The target is an HTH araC/xylS-type domain-containing protein from Blastocatellia bacterium AA13, possibly just one domain of it.

Here is its sequence: MDHRIQRAVQFIEANYSKNISLHDLTKCANLSESHFLYLFKLEMKLSPAKYLKRSRIQKAAELLRSNEPVSIKEAMMSVGITDKSNFTRSFKAVFGVSPREYRAGIKEDQ

And here is the starting nanobody, numbered sequentially along the chain: QVQLVESGGGLVQVGGSLRLSCVVSGSIFSLNILGWYRQAPGKRREMVADISSSGSPGYAGSVKGRFTISRDNAKKTSYLQMNNVKPEDTGVYYCRLLGGGEYWGQGTQVTVSS

Every structure and every effect on binding that I describe is a computed prediction, and none has been measured.

We begin with E102D, in the binder's CDR3, where Glu102 just brushes the target's Arg54. My guess, from the modelling, is that E102D strengthens binding, so this design becomes the reference for comparison. Asp102 touches Arg54 just as lightly. The contacts don't explain the gain, though a shorter side chain may hold the negative charge in a better place.

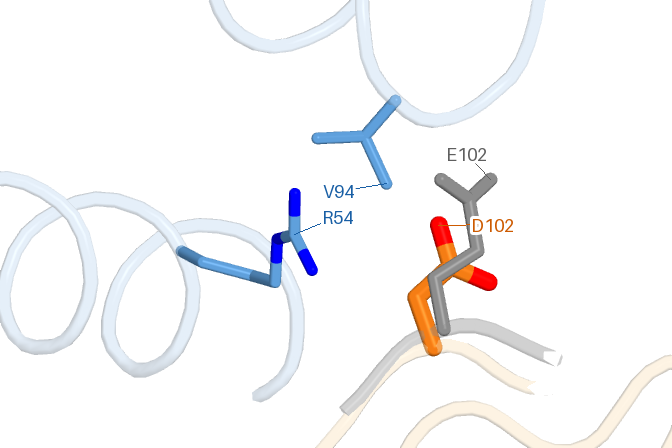
E102D beside the target's Arg54 and Val94, with the old side chain in gray, the new one in orange and target residues in blue. Dashes in these pictures mark polar contacts in a single prediction; the text counts only contacts that most of the models share.

At the same position, D102P replaces that aspartate at the edge of the target's Arg54. Should D102P be made, recognition of the target is predicted to deteriorate sharply. No reliable bound structure emerges. Proline removes the charge and constrains the backbone, and either could matter.

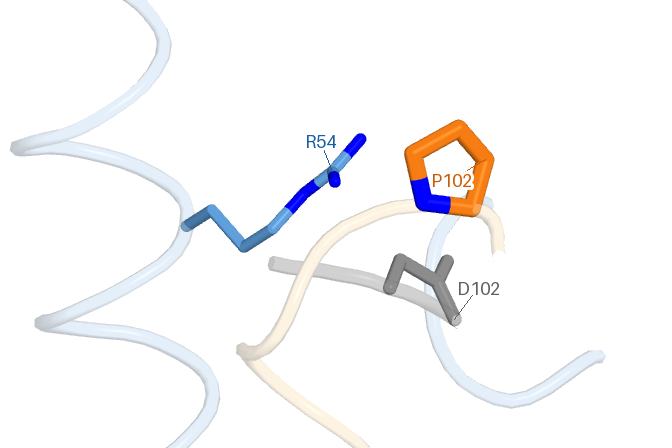
D102P laid onto the reference pose, with the target's Arg54.

Also in CDR3, Arg96 hydrogen-bonds to the backbone of the target's Val94, and we try R96Y. Introducing R96Y into the binder greatly lowers its predicted affinity for the target. The binder can no longer be placed with confidence. Presumably a rigid, neutral ring cannot reproduce arginine's reach and hydrogen bonding.

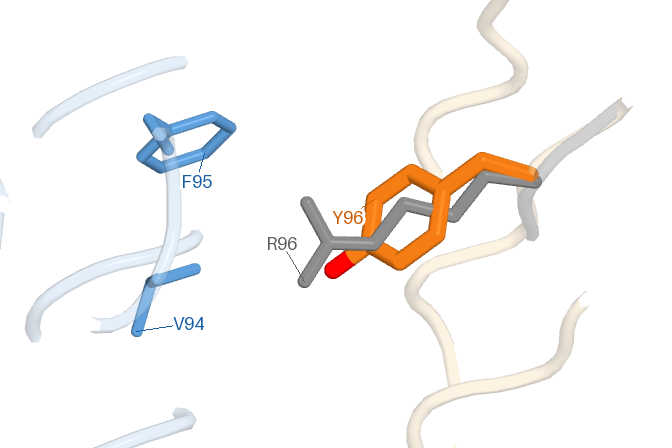
R96Y laid onto the reference pose, with the target's Val94 and Phe95.

We move to CDR1 for N32M, where Asn32 grazes the target's Gln58 and Glu62. N32M is expected to weaken binding severely. The binding mode becomes uncertain. Such faint contacts hardly account for that, so perhaps the small polar asparagine helps shape the loop.

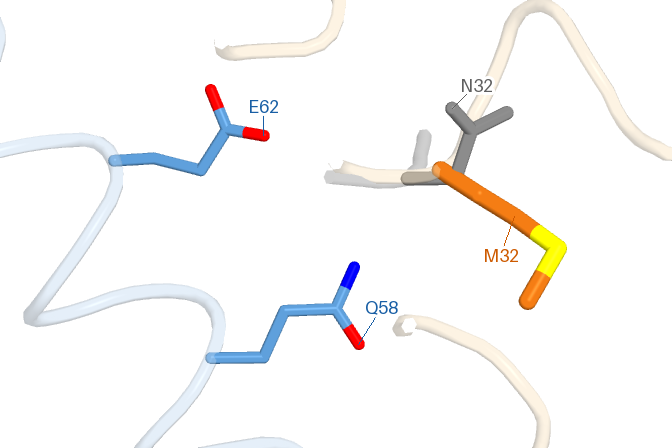
N32M laid onto the reference pose, with the target's Gln58 and Glu62.

In CDR2, Ser56 rests against the target's Arg65 and hydrogen-bonds to its backbone. The substitution is S56Q. My computed guess is that S56Q strengthens binding, and we carry it forward.

Gln56 still leans on Arg65, but without the hydrogen bond. Elsewhere, the backbone of the binder's Ser53 bonds to the target's Glu62, while the binder's Arg96 and Asp102 settle against the target's Val94 and Arg54, respectively. The benefit may come from a better seating of the whole binder.

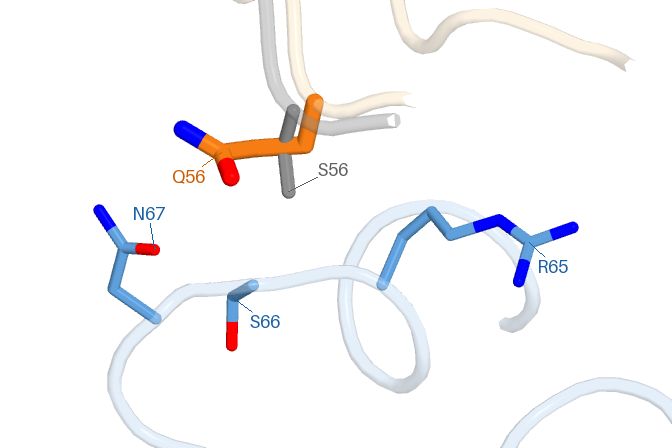
S56Q with the target's Arg65, Ser66 and Asn67.

The next trial is G100D, at a CDR3 glycine whose backbone hydrogen-bonds to the target's Ser55. Should G100D be made, predicted recognition of the target falls steeply. There is no dependable complex to inspect. The loop may need glycine's flexibility, or lack room for a charged side chain.

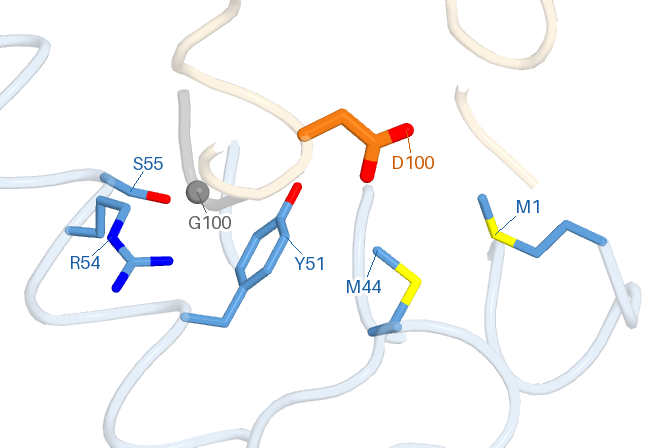
G100D laid onto the reference pose, with the target's Met1, Met44, Tyr51, Arg54 and Ser55.

Now take D102L, with the binder's Asp102 lying against the target's Arg54. Introducing D102L cuts the modelled affinity drastically, and leaves the pose in doubt. Leucine is about the size of aspartate and, unlike proline, leaves the backbone free. That points toward the lost charge as the cause.

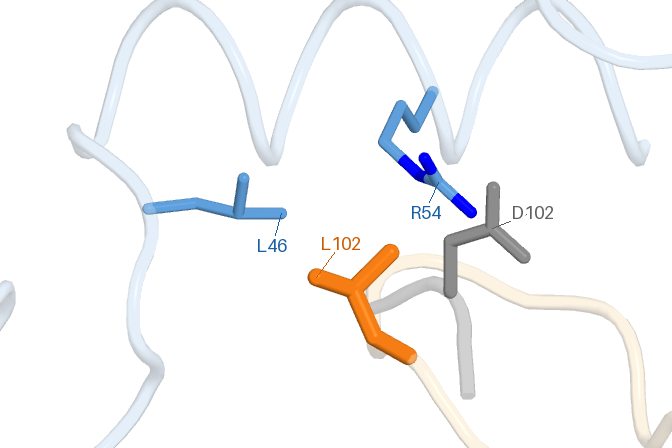
D102L with the target's Leu46 and Arg54.

N32L takes us back to the CDR1 asparagine that lightly touches the target's Gln58 and Glu62. N32L is expected to weaken binding greatly. As with methionine, no convincing complex forms. Two hydrophobic replacements now suggest that this position needs asparagine's polarity or compact shape.

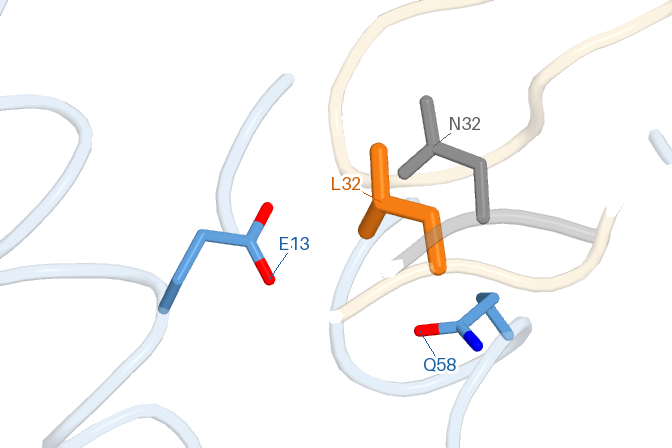
N32L with the target's Glu13 and Gln58.

In CDR3, Gly99 skims the target's Arg54, Ser55 and Gln58, and the substitution is G99L. My guess, going by the prediction, is that G99L weakens binding.

The backbone of Leu99 bonds to the target's Tyr51. The binder's Asn32 gains a bond to the target's Gln58, and its Ile33 reaches the target's Ala61, but its Arg96 no longer packs against the target's Val94. Contacts are mostly gained, so they explain little; the loop may pay a price for giving up glycine.

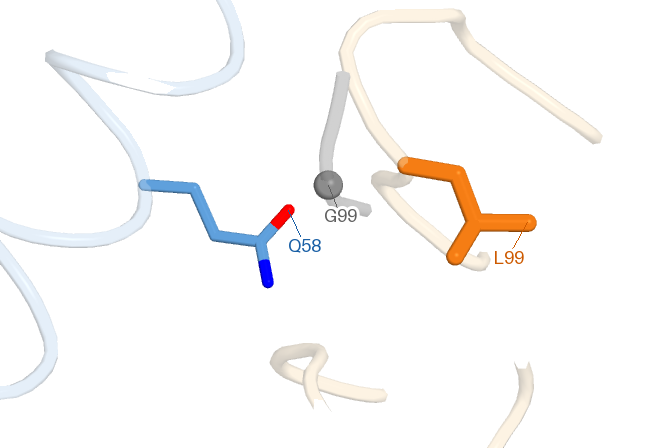
G99L with the target's Gln58.

Next is I33Y, in CDR1, where Ile33 sits against the target's Gln58 and Glu62. Should I33Y be made, recognition is predicted to deteriorate badly.

Tyr33 contacts the target's Gln58 and Phe95, and the whole binder shifts. New backbone bonds form to the target's Arg54 and Gly105. However, the binder's Ser53 loses its bonds to the target's Glu62, and its Asp50 stops packing on the target's Tyr102. I infer that the ring is too large for the original fit.

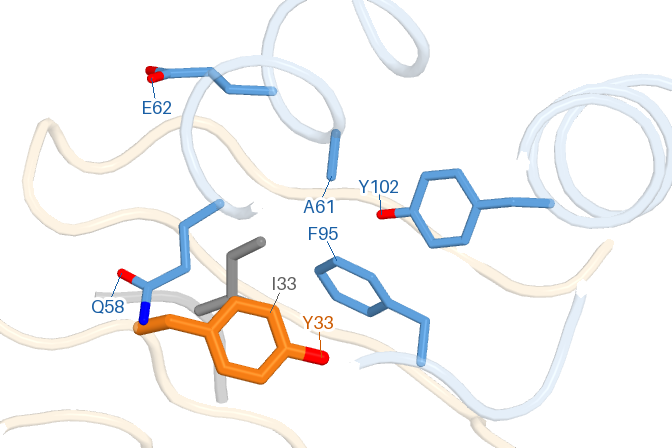
I33Y with the target's Gln58, Ala61, Glu62, Phe95 and Tyr102.

Two residues earlier, the binder's Leu31 uses its backbone to hydrogen-bond to the target's Gln58. We try L31S. Introducing L31S raises the predicted affinity for the target, and gives us a new reference. Ser31 hydrogen-bonds to the target's Lys59. A small hydroxyl-bearing side chain probably suits this polar stretch of helix better than a hydrophobic one.

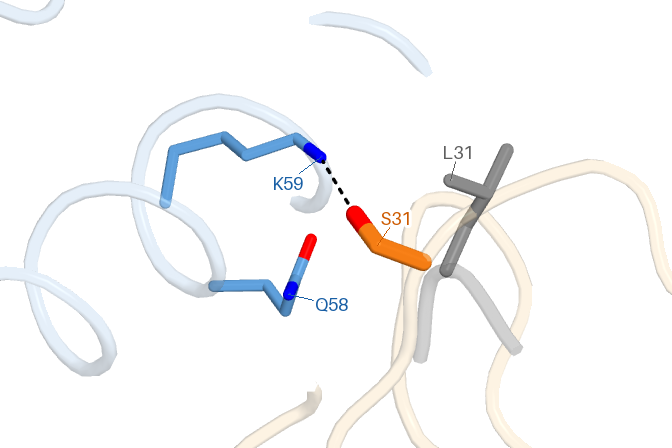
L31S with the target's Gln58 and Lys59.

With R96K we revisit the CDR3 arginine, which both packs against the target's Val94 and bonds to its backbone. R96K is expected to weaken binding drastically. No trustworthy pose is found, although the positive charge is kept. Taken with the tyrosine result, this suggests that arginine's flat guanidinium group, with its several hydrogen-bond donors, is what counts.

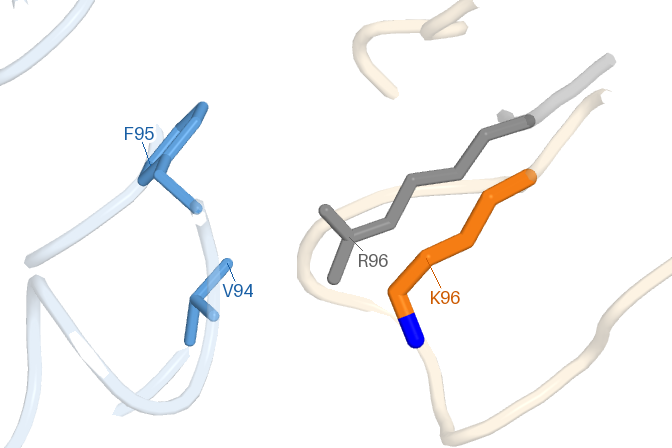
R96K laid onto the reference pose, with the target's Val94 and Phe95.

Then comes D102Q, again at the binder aspartate that lies against the target's Arg54. My model-based guess is that D102Q weakens binding by a wide margin.

Gln102 contacts the target's Leu46 instead. The binder's Ile33 and Gly100 pick up contacts, but its Leu98 comes off the target's Arg54. Its Arg96 stops packing on the target's Val94 and ends up near Arg54, positive beside positive. An acid at binder position 102 may therefore buffer the two arginines, which fits every residue tried there.

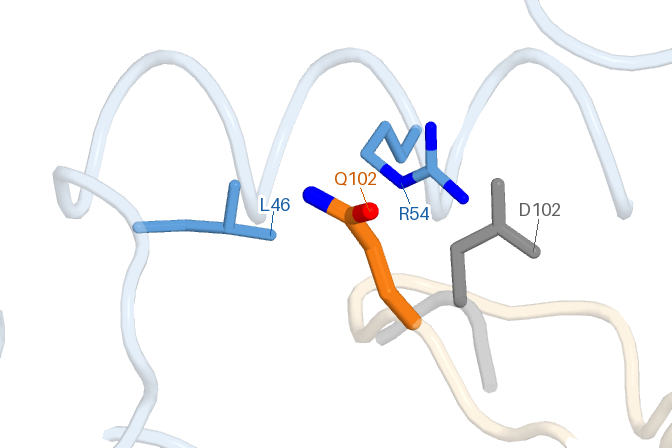
D102Q with the target's Leu46 and Arg54.

Leu98, in CDR3, nestles among the target's Arg54, Gln58, Val94 and Phe95. The substitution is L98W. Should L98W be made, modelled recognition of the target declines sharply.

Trp98 touches the same residues. Yet the binder's Ser53 loses its bonds to the target's Glu62, and its Asp102 no longer packs against the target's Arg54. The larger ring seems to disturb the fit elsewhere without finding a new partner.

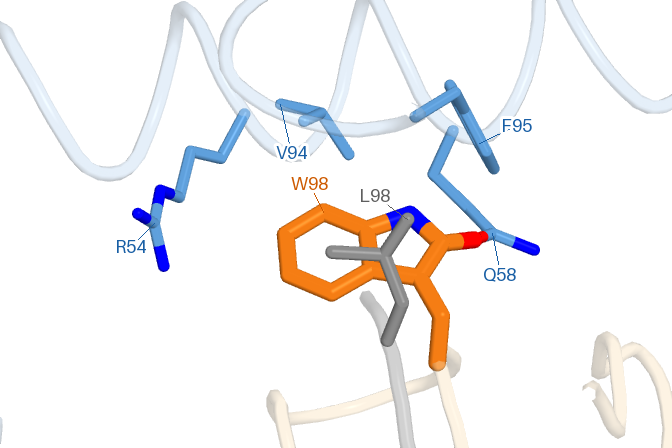
L98W with the target's Arg54, Gln58, Val94 and Phe95.

Over in CDR2, G58L changes a glycine in faint contact with the target's Arg65 and Ile106. Introducing G58L lowers the computed affinity. Leu58 packs against the target's Arg65, Tyr102 and Gly105, and the backbone of the binder's Gln56 gains a bond to Arg65. The contacts don't explain the decline; crowding or backbone strain is possible.

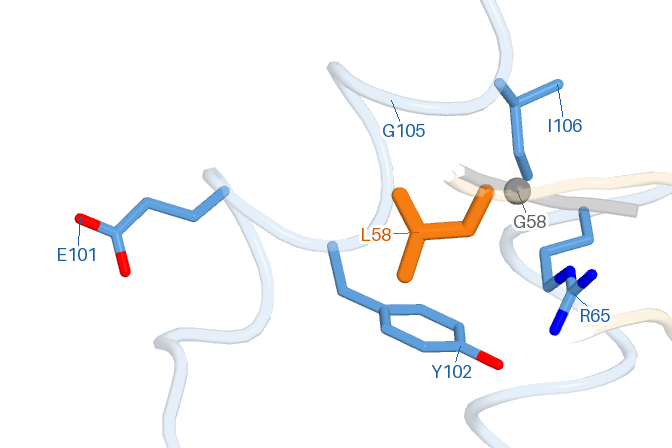
G58L with the target's Arg65, Glu101, Tyr102, Gly105 and Ile106.

L98Y returns us to the binder leucine surrounded by the target's Arg54, Gln58, Val94 and Phe95. L98Y is expected to weaken binding, though less than tryptophan does.

Tyr98 keeps those neighbours and adds a hydrogen bond to the backbone of Arg54, but the binder's Ile33 comes away from the target's Gln58. Both aromatic trials suggest a site sized for leucine.

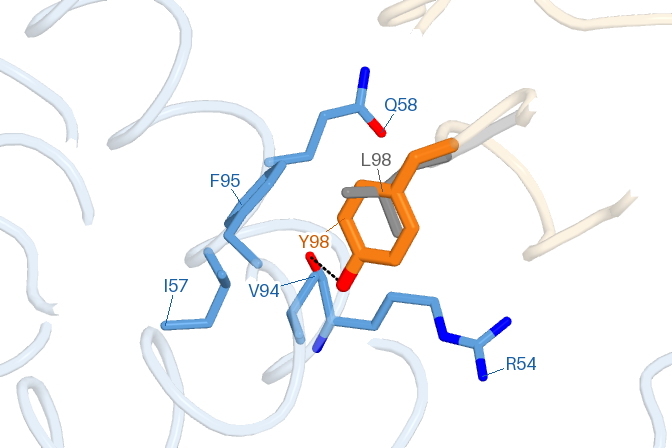
L98Y with the target's Arg54, Ile57, Gln58, Val94 and Phe95.

In CDR2, Ser52 only brushes the target's Glu62 and Arg65, and we try S52K. My guess from the calculation is that S52K weakens binding severely. The binder finds no well-defined position. Lysine might have paired with Glu62, but it may be too long for the space, or be repelled by Arg65.

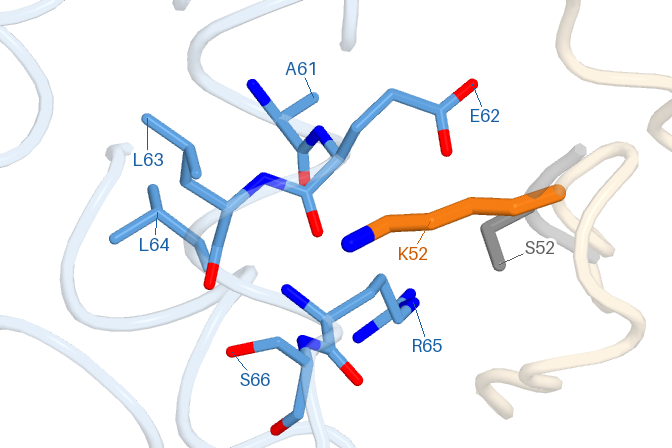
S52K laid onto the reference pose, with the target's Ala61 through Ser66.

Next door, the binder's Ser53 hydrogen-bonds to the target's Glu62 through both backbone and side chain. The substitution is S53E. Should S53E be made, recognition of the target is predicted to improve, and this becomes the reference.

Glu53 itself makes no lasting contact with the target. Instead, the binder's Ser31 bonds to Glu62, and its framework Lys64 bonds to the backbone of the target's Ala104 and Ile106. The gain appears indirect, perhaps because the binder resettles as one acid avoids the other.

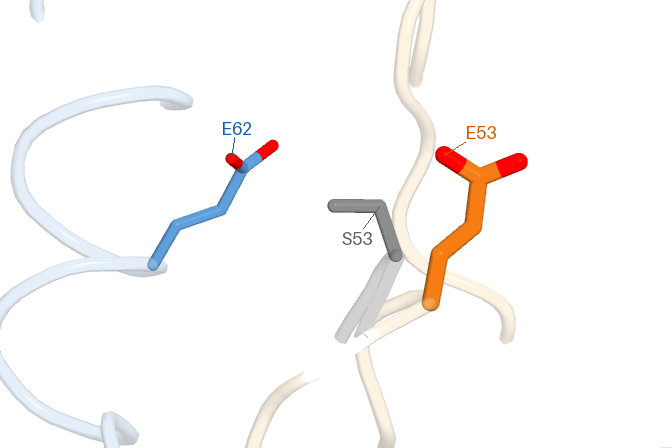
S53E with the target's Glu62.

The best design thus carries E102D, S56Q, L31S and S53E. It is predicted to bind far better than the start, with a confidently modelled interface.

Its sequence is: QVQLVESGGGLVQVGGSLRLSCVVSGSIFSSNILGWYRQAPGKRREMVADISESGQPGYAGSVKGRFTISRDNAKKTSYLQMNNVKPEDTGVYYCRLLGGGDYWGQGTQVTVSS

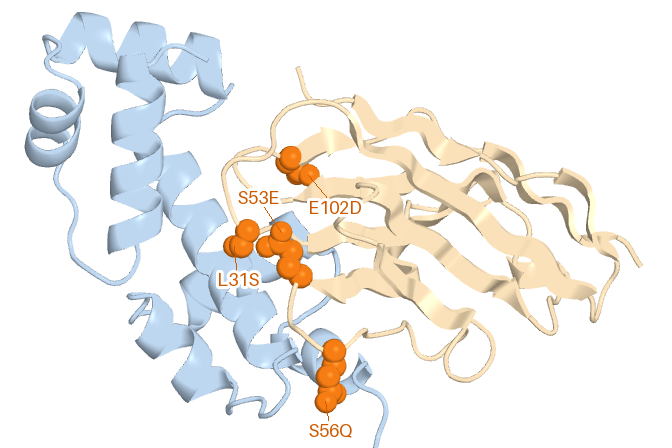
The final complex, with the target in pale blue, the binder in pale orange and the substituted side chains as orange spheres.

So what does this target want? The predictions favor moderately sized aliphatic side chains, the binder's Ile33 and Leu98, against the target's Gln58 and Phe95. They favor arginine at binder position 96, bonding to the backbone of the target's Val94. They also favor an acid at binder position 102, preferably aspartate, although it is not among the final design's main contacts.

Around that core, the preference is polar. The binder's Ser31 bonds to the target's Gln58, Lys59 and Glu62. Glutamine at 56 and glutamate at 53 are favored, apparently for how the binder sits as a whole, with its Gln56, Gly58, Tyr59 and Lys64 bonding to the target around Arg65 and Ala104 to Ile106.

Some contacts go untested here. The binder's Asp50 forms a salt bridge with the target's Arg65 and bonds to the target's Tyr102, on which the binder's Met47 also packs. The binder's Phe29 covers the target's Met1 and Val9.

On the binder, the predictions argue against aromatic rings at 33 and 98, hydrophobic replacements for Asn32, lysine at 52, replacing Arg96, neutralizing position 102, and adding bulk at glycines 58, 99 and 100. Against this target, extra contacts alone do not mean better predicted binding.